The binder covers a mostly helical surface of a bacterial DUF1844 domain-containing protein, where nonpolar side chains mix with serines, charged residues and a few stretches of loop.

Target sequence: MAEEKDTTAAESSSGKKSDAQMAKDYEAAGKEAESVPLPKIDFSMFIFSLNSSVLVHLGILDDPATGEKTKNLAAAKQTIDILGMLEEKTRGNLTDQERDMLKHILYDLRMIYVKEVG

The starting design is a 93-residue minibinder with three helices: QSFFSLLVEPFYTAIRVMRRFYKDVADDDDDDDDDDDDDIFEKVYKKYIKKRKKILIKSGIIDDDDDDDDDKEYFDQLKEVAKKFFKFFKALA

All the structures and binding outcomes here are computed, and none has been measured. Each trial makes one or two replacements in the template, meaning the best design so far, and only a predicted improvement is carried forward.

Problem: Is the L6->W variant predicted to hold onto the target as well as the starting design?

Solution: Yes, just as well, and the template stays as it is. Binder L6, in helix 1, rests against target Q78, whereas tryptophan only grazes it. The larger ring finds no new partner, and the weakened contact appears to matter little.

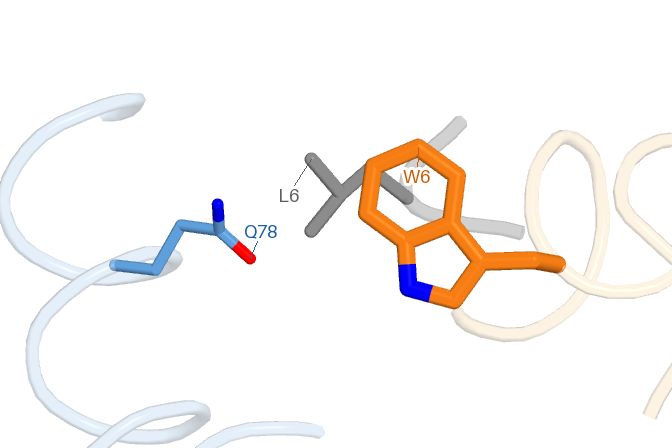
L6->W beside target Q78, with the old binder laid onto the new pose, the old side chain gray, the new one orange and the target residue blue. These views use one predicted model apiece and draw its polar contacts as dashes; the text follows the consensus of the predictions, so the two can differ.

Problem: Does the variant with R16->H and I55->Y show enhanced predicted affinity over the template?

Solution: No, comparable, so neither is adopted. Binder H16 lies against target P64, as the arginine does. In helix 2, binder Y55 retains target I60, adds G59 and hydrogen-bonds to E116. The pose shifts, with helix 1 gaining contacts while binder Y74 leaves target M101, so gains and losses may cancel.

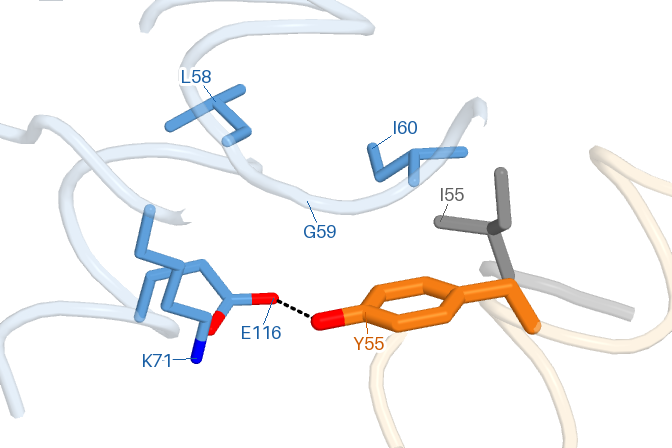
I55->Y near target G59, I60 and E116, with the old binder laid onto the new pose.

Problem: If we swap in A14->S, is the binder expected to hold onto the target any differently?

Solution: Not really, and alanine stays. Both side chains sit against target S49 from helix 1. Serine adds a hydrogen bond to target S52, and binder V17 meets target P64. The new bond may only repay the cost of taking a hydroxyl out of water.

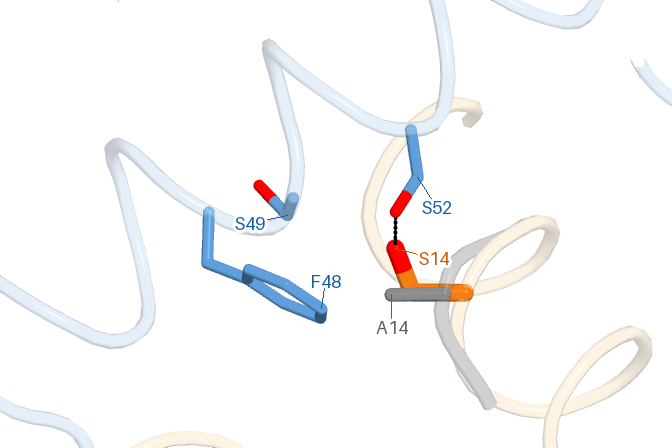
A14->S among target F48, S49 and S52.

Problem: R16->G: keep or toss, binding-wise?

Solution: Keep; predicted binding improves, and G16 enters the template. Binder R16 leans on target P64, which glycine hardly reaches. Binder T13 now meets that proline, while binder F85 loses target S49. Removing the side chain may let helix 1 settle against the target loop in a way that neither arginine nor histidine allows.

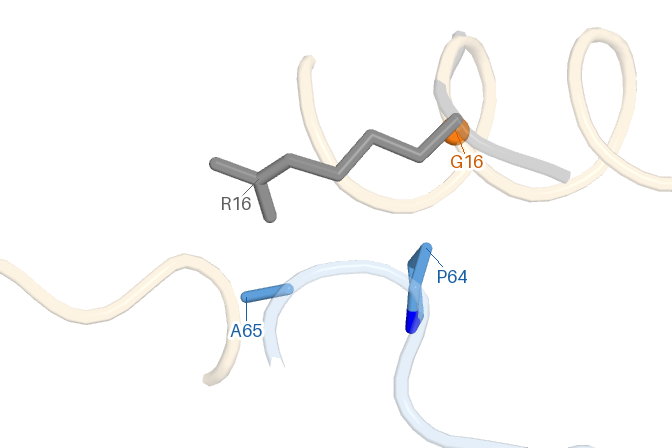
R16->G beside target P64 and A65.

Problem: With F11->V and Y48->V, is the binder predicted to hold on as well as before?

Solution: Yes, just as well, leaving the template unchanged. In helix 1, binder V11 preserves the phenylalanine's contact with target I41. In helix 2, binder Y48 touches target F48, but valine has no lasting partner. Several helix 1 contacts also go, perhaps offset as binder F85 regains target S49 and binder A91 reaches target P39.

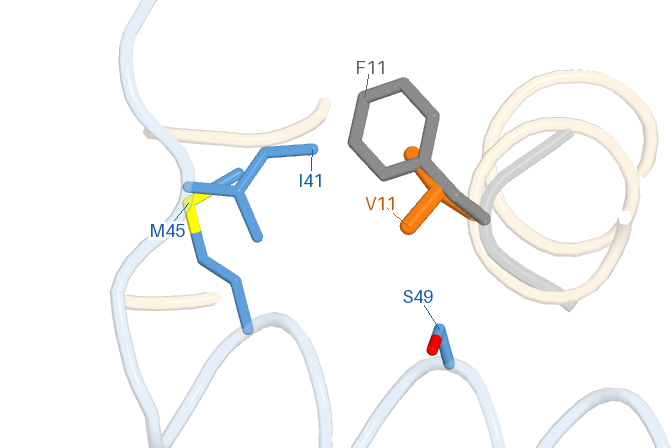
F11->V near target I41, M45 and S49.

Problem: Do R20->T and Y74->R enhance predicted affinity over the template?

Solution: No, it is comparable, and neither is retained. Binder R20, in helix 1, forms a salt bridge with target D62; threonine gives this up and only brushes target P64. In helix 3, binder position 74 exchanges packing against target M101 and H104 for a salt bridge with D108. One charge pair may roughly make up for the other.

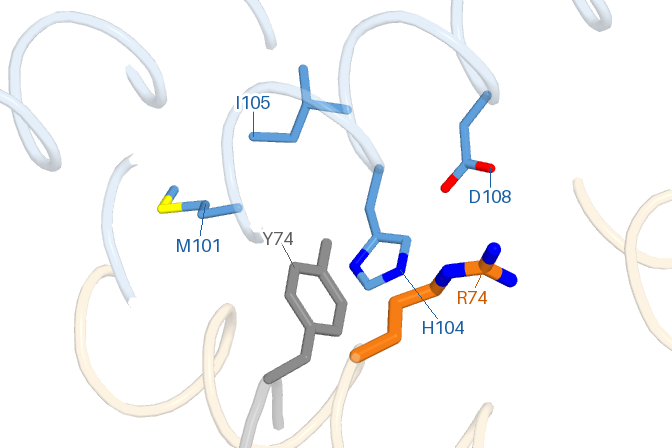
Y74->R near target M101, H104, I105 and D108.

Problem: If we swap in L56->Y, does the modelled binder hold on any differently?

Solution: Yes, its predicted hold weakens, so leucine stays. Binder L56, in helix 2, rests on target D108. Tyrosine reaches target L55 and I112 as well, but binder I55 loses its own contact with I112. The ring may crowd its neighbour aside, a reminder that touching more residues need not mean fitting better.

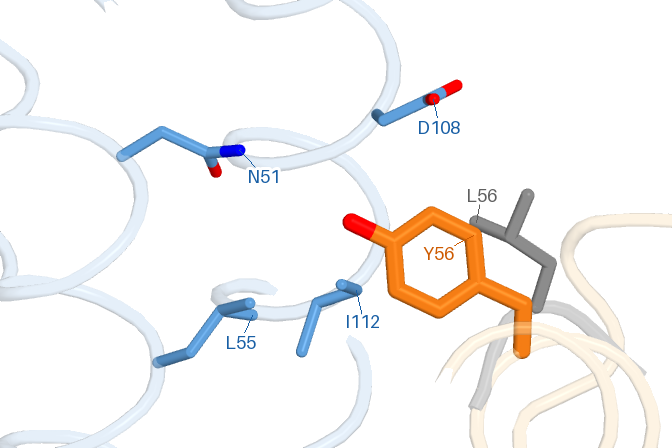
L56->Y among target N51, L55, D108 and I112.

Problem: P10->S with R20->V: keep or toss?

Solution: Either; predicted binding is unaffected, so the template stands. Binder P10 lies against target S49, L50 and S53, and serine keeps the first two contacts while hydrogen-bonding to S53. Binder V20 trades the salt bridge with target D62 for contact with P64. That bridge has again been lost without a net cost, though again alongside another replacement.

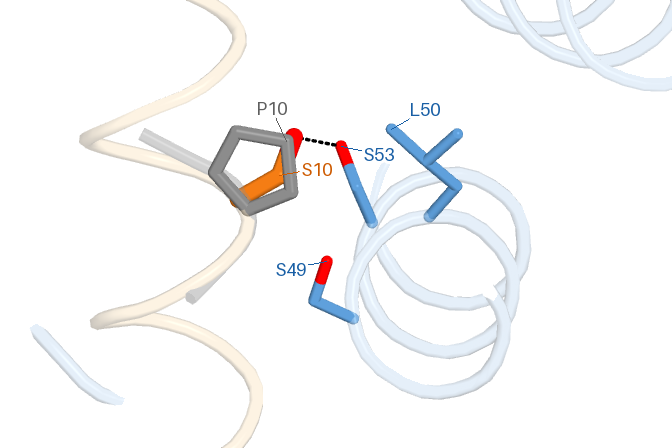
P10->S against target S49, L50 and S53.

Problem: Is the S59->A variant expected to hold onto the target as well as before?

Solution: Yes, equally well, and serine remains. Binder S59, in helix 2, touches target I112, and alanine touches both I112 and K115. A close approach of like charges, binder E73 and target D100, also disappears. These changes sound favorable, and the contacts do not explain the lack of a gain.

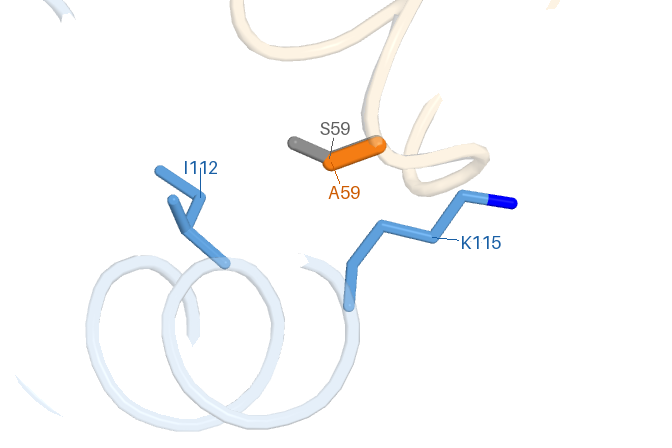
S59->A beside target I112 and K115.

Problem: Does the variant with V81->Q and F88->L show enhanced predicted affinity?

Solution: Yes, enhanced, and both helix 3 replacements join the template. Binder V81 sits among target S44, M45, F48 and M101. Glutamine still lies against S44, F48 and M101, and its amide hydrogen-bonds to the M45 backbone. Binder L88 meets target P39, as the phenylalanine does. Adding a hydrogen bond while preserving packing is a plausible benefit, but contacts also change elsewhere, and neither replacement is tested alone.

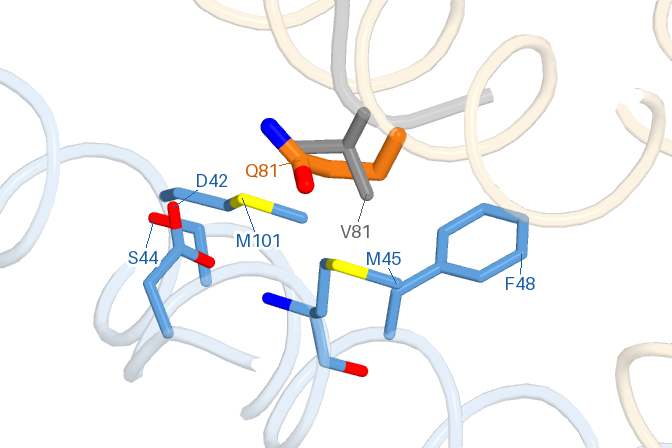
V81->Q among target S44, M45, F48 and M101.

Problem: If we swap in Y74->W, does the predicted hold change?

Solution: Not really; it is the same as before, and tyrosine stays. Both binder rings cover target M101, H104 and I105, but tryptophan lacks the tyrosine's hydrogen bond to target D108. That bond may be worth little, or the broader ring may compensate.

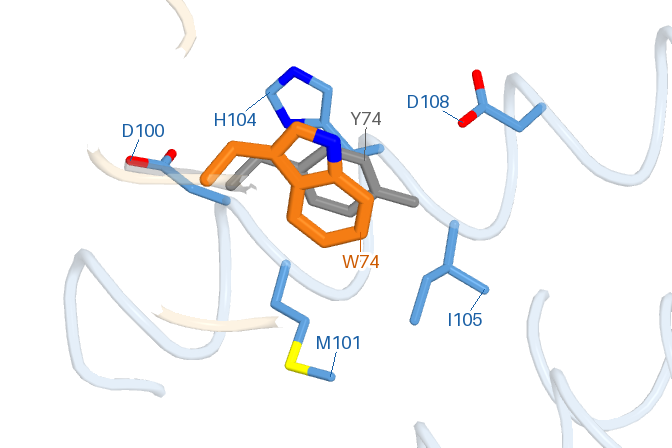
Y74->W near target M101, H104, I105 and D108.

Problem: R52->M: keep or toss, as far as binding goes?

Solution: Keep; computed binding improves, and the template takes M52. Binder R52, in helix 2, hydrogen-bonds to target N51 and forms a salt bridge with D108. Methionine gives up both and settles against target L55 and L61. Covering these leucines with a flexible nonpolar chain probably pays better than polar bonds that require a charged group to shed water.

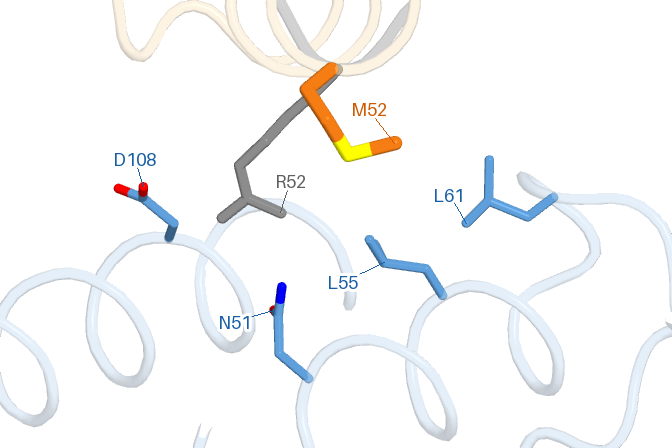
R52->M among target N51, L55, L61 and D108.

Problem: With Y74->R alone, is the binder predicted to hold on as well as the template?

Solution: Yes, just as well, so tyrosine again remains. Arginine abandons the ring's contacts with target M101, H104 and I105 and pairs with target D108, while binder R20 gains contact with target D62. Even with binder R52 no longer claiming D108, the salt bridge seems an even trade for aromatic packing.

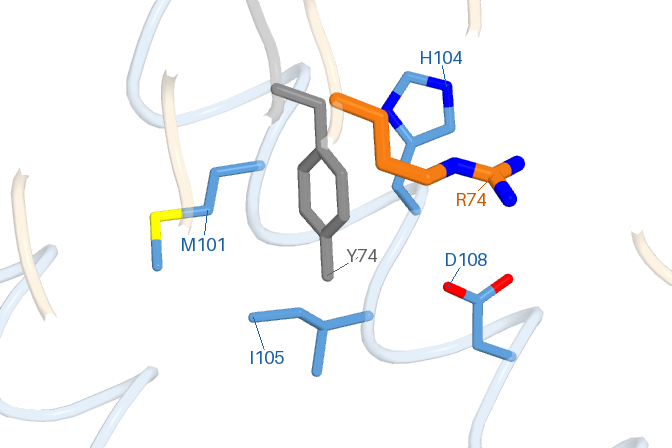
Y74->R beside target M101, H104, I105 and D108.

Problem: Do R19->K and L56->T enhance predicted affinity over the template?

Solution: No, it is diminished, and both are dropped. Binder R19, in helix 1, hydrogen-bonds to the backbone of target P64, whereas lysine finds no stable contact. Binder T56, shorter than leucine, scarcely reaches target D108. Binder Y74 also loses target M101. Either replacement, or both, could be responsible.

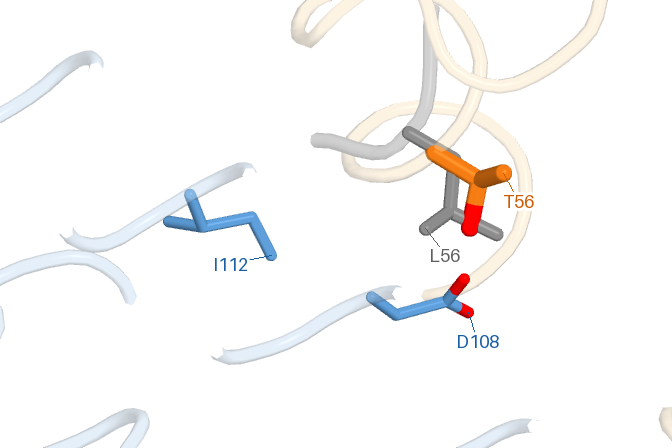
L56->T near target D108 and I112.

Problem: If we swap in A14->H and I55->L, is the binder expected to hold on any differently?

Solution: Yes, its predicted hold is far weaker, and the template stands. In the template, binder A14 fits against target F48 and S49, and binder I55 against target I60 and I112. The variant cannot be placed reliably on the target, so its contacts are unknown. Histidine may be too large for a space that accepts alanine or serine, but a contribution from I55->L cannot be excluded.

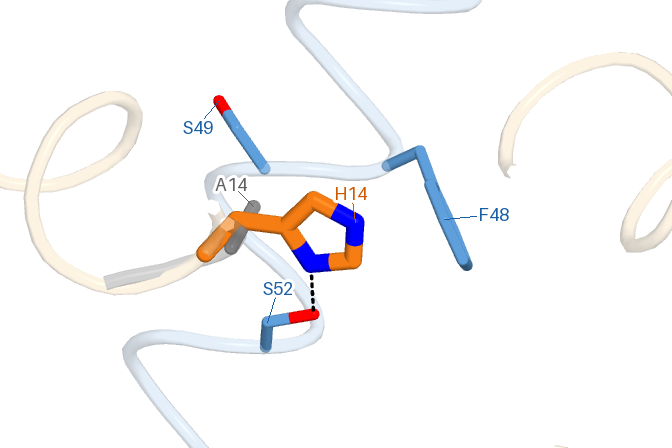
A14->H with target F48, S49 and S52.

Problem: V8->I with K87->I: keep or toss?

Solution: Keep; predicted binding improves, and both pass into the template. Binder position 8, in helix 1, has no persistent target contact with either side chain. In helix 3, binder K87 has none either, but isoleucine reaches target P39. Binder Y74 meanwhile loses target M101. Extra nonpolar cover for the proline may help, although the two replacements cannot be judged separately.

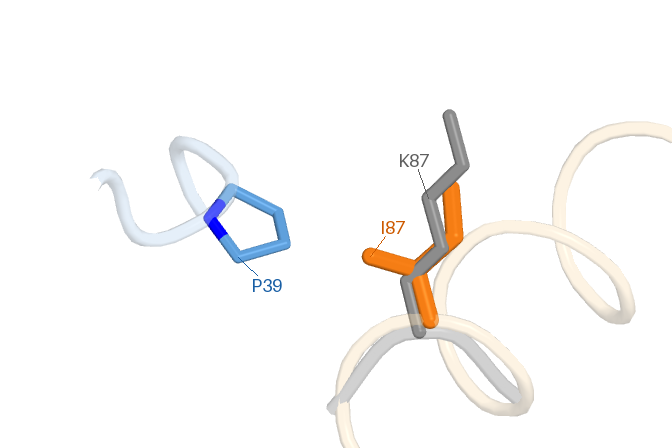
K87->I beside target P39.

Problem: Is the variant with D33->E and K53->R predicted to hold on as well as before?

Solution: Yes, just as well, and neither is adopted. Binder position 33 lies in a loop and position 53 in helix 2, and neither engages the target steadily before or after. Both replacements preserve charge, so there is probably little change for the target to sense.

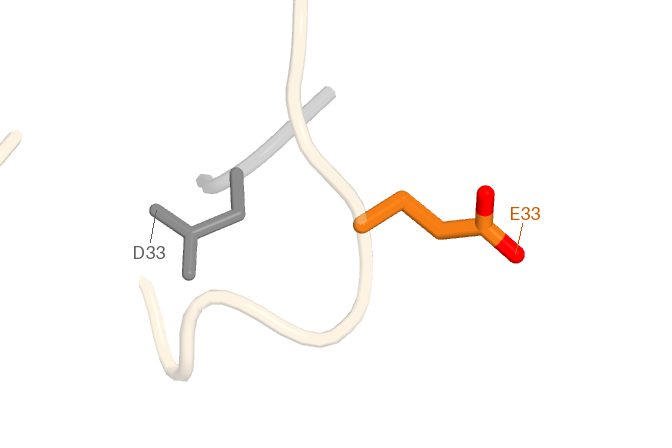
D33->E, with the old binder laid onto the new pose and no target residue near enough to draw.

The best design overall carries V8->I, R16->G, R52->M, V81->Q, K87->I and F88->L. It is predicted to bind far better than the starting design, and its interface is modelled with confidence.

Final sequence: QSFFSLLIEPFYTAIGVMRRFYKDVADDDDDDDDDDDDDIFEKVYKKYIKKMKKILIKSGIIDDDDDDDDDKEYFDQLKEQAKKFFILFKALA

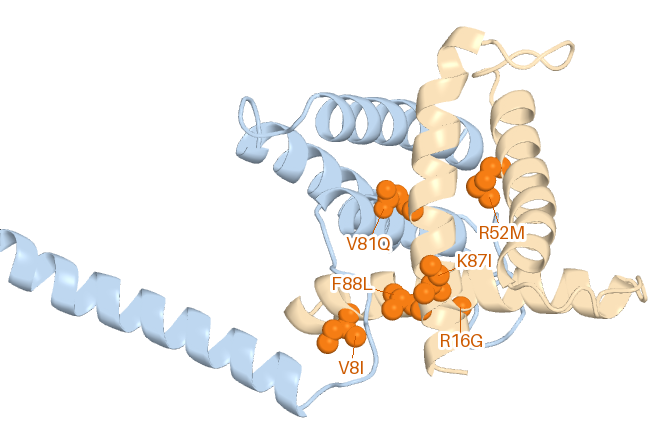
The whole final complex, with the target pale blue, the binder pale orange and the side chains that differ from the start shown as orange spheres.

The predictions favor a binder that covers this target's nonpolar patches with side chains of well-matched size. In helix 1, binder P10, F11, T13 and A14 line the target helix around F46, S49 and S53. Position 14 appears to need a small residue, and glycine does better than arginine at 16, beside target P64.

In helix 2, the predictions prefer methionine to arginine at binder position 52, facing target L55 and L61. Binder I55 spans target I60 and I112, and a medium-sized leucine suits position 56.

In helix 3, binder L78, Q81, A82 and F85 gather around target F48, and binder K84 pairs with target D42. The favored design has a glutamine at 81 that bonds to the target backbone, and aliphatic residues at 87 and 88 over target P39, though each of these comes from a paired trial. Binder position 74 accepts tyrosine, tryptophan or arginine.

The predictions argue against tyrosine at binder position 56 and, less certainly because they come in pairs, against threonine there, lysine at 19 and a bulky residue at 14. They also give little reason to pursue salt bridges or side-chain hydrogen bonds for their own sake, since close fit without crowding appears to count for more on this surface.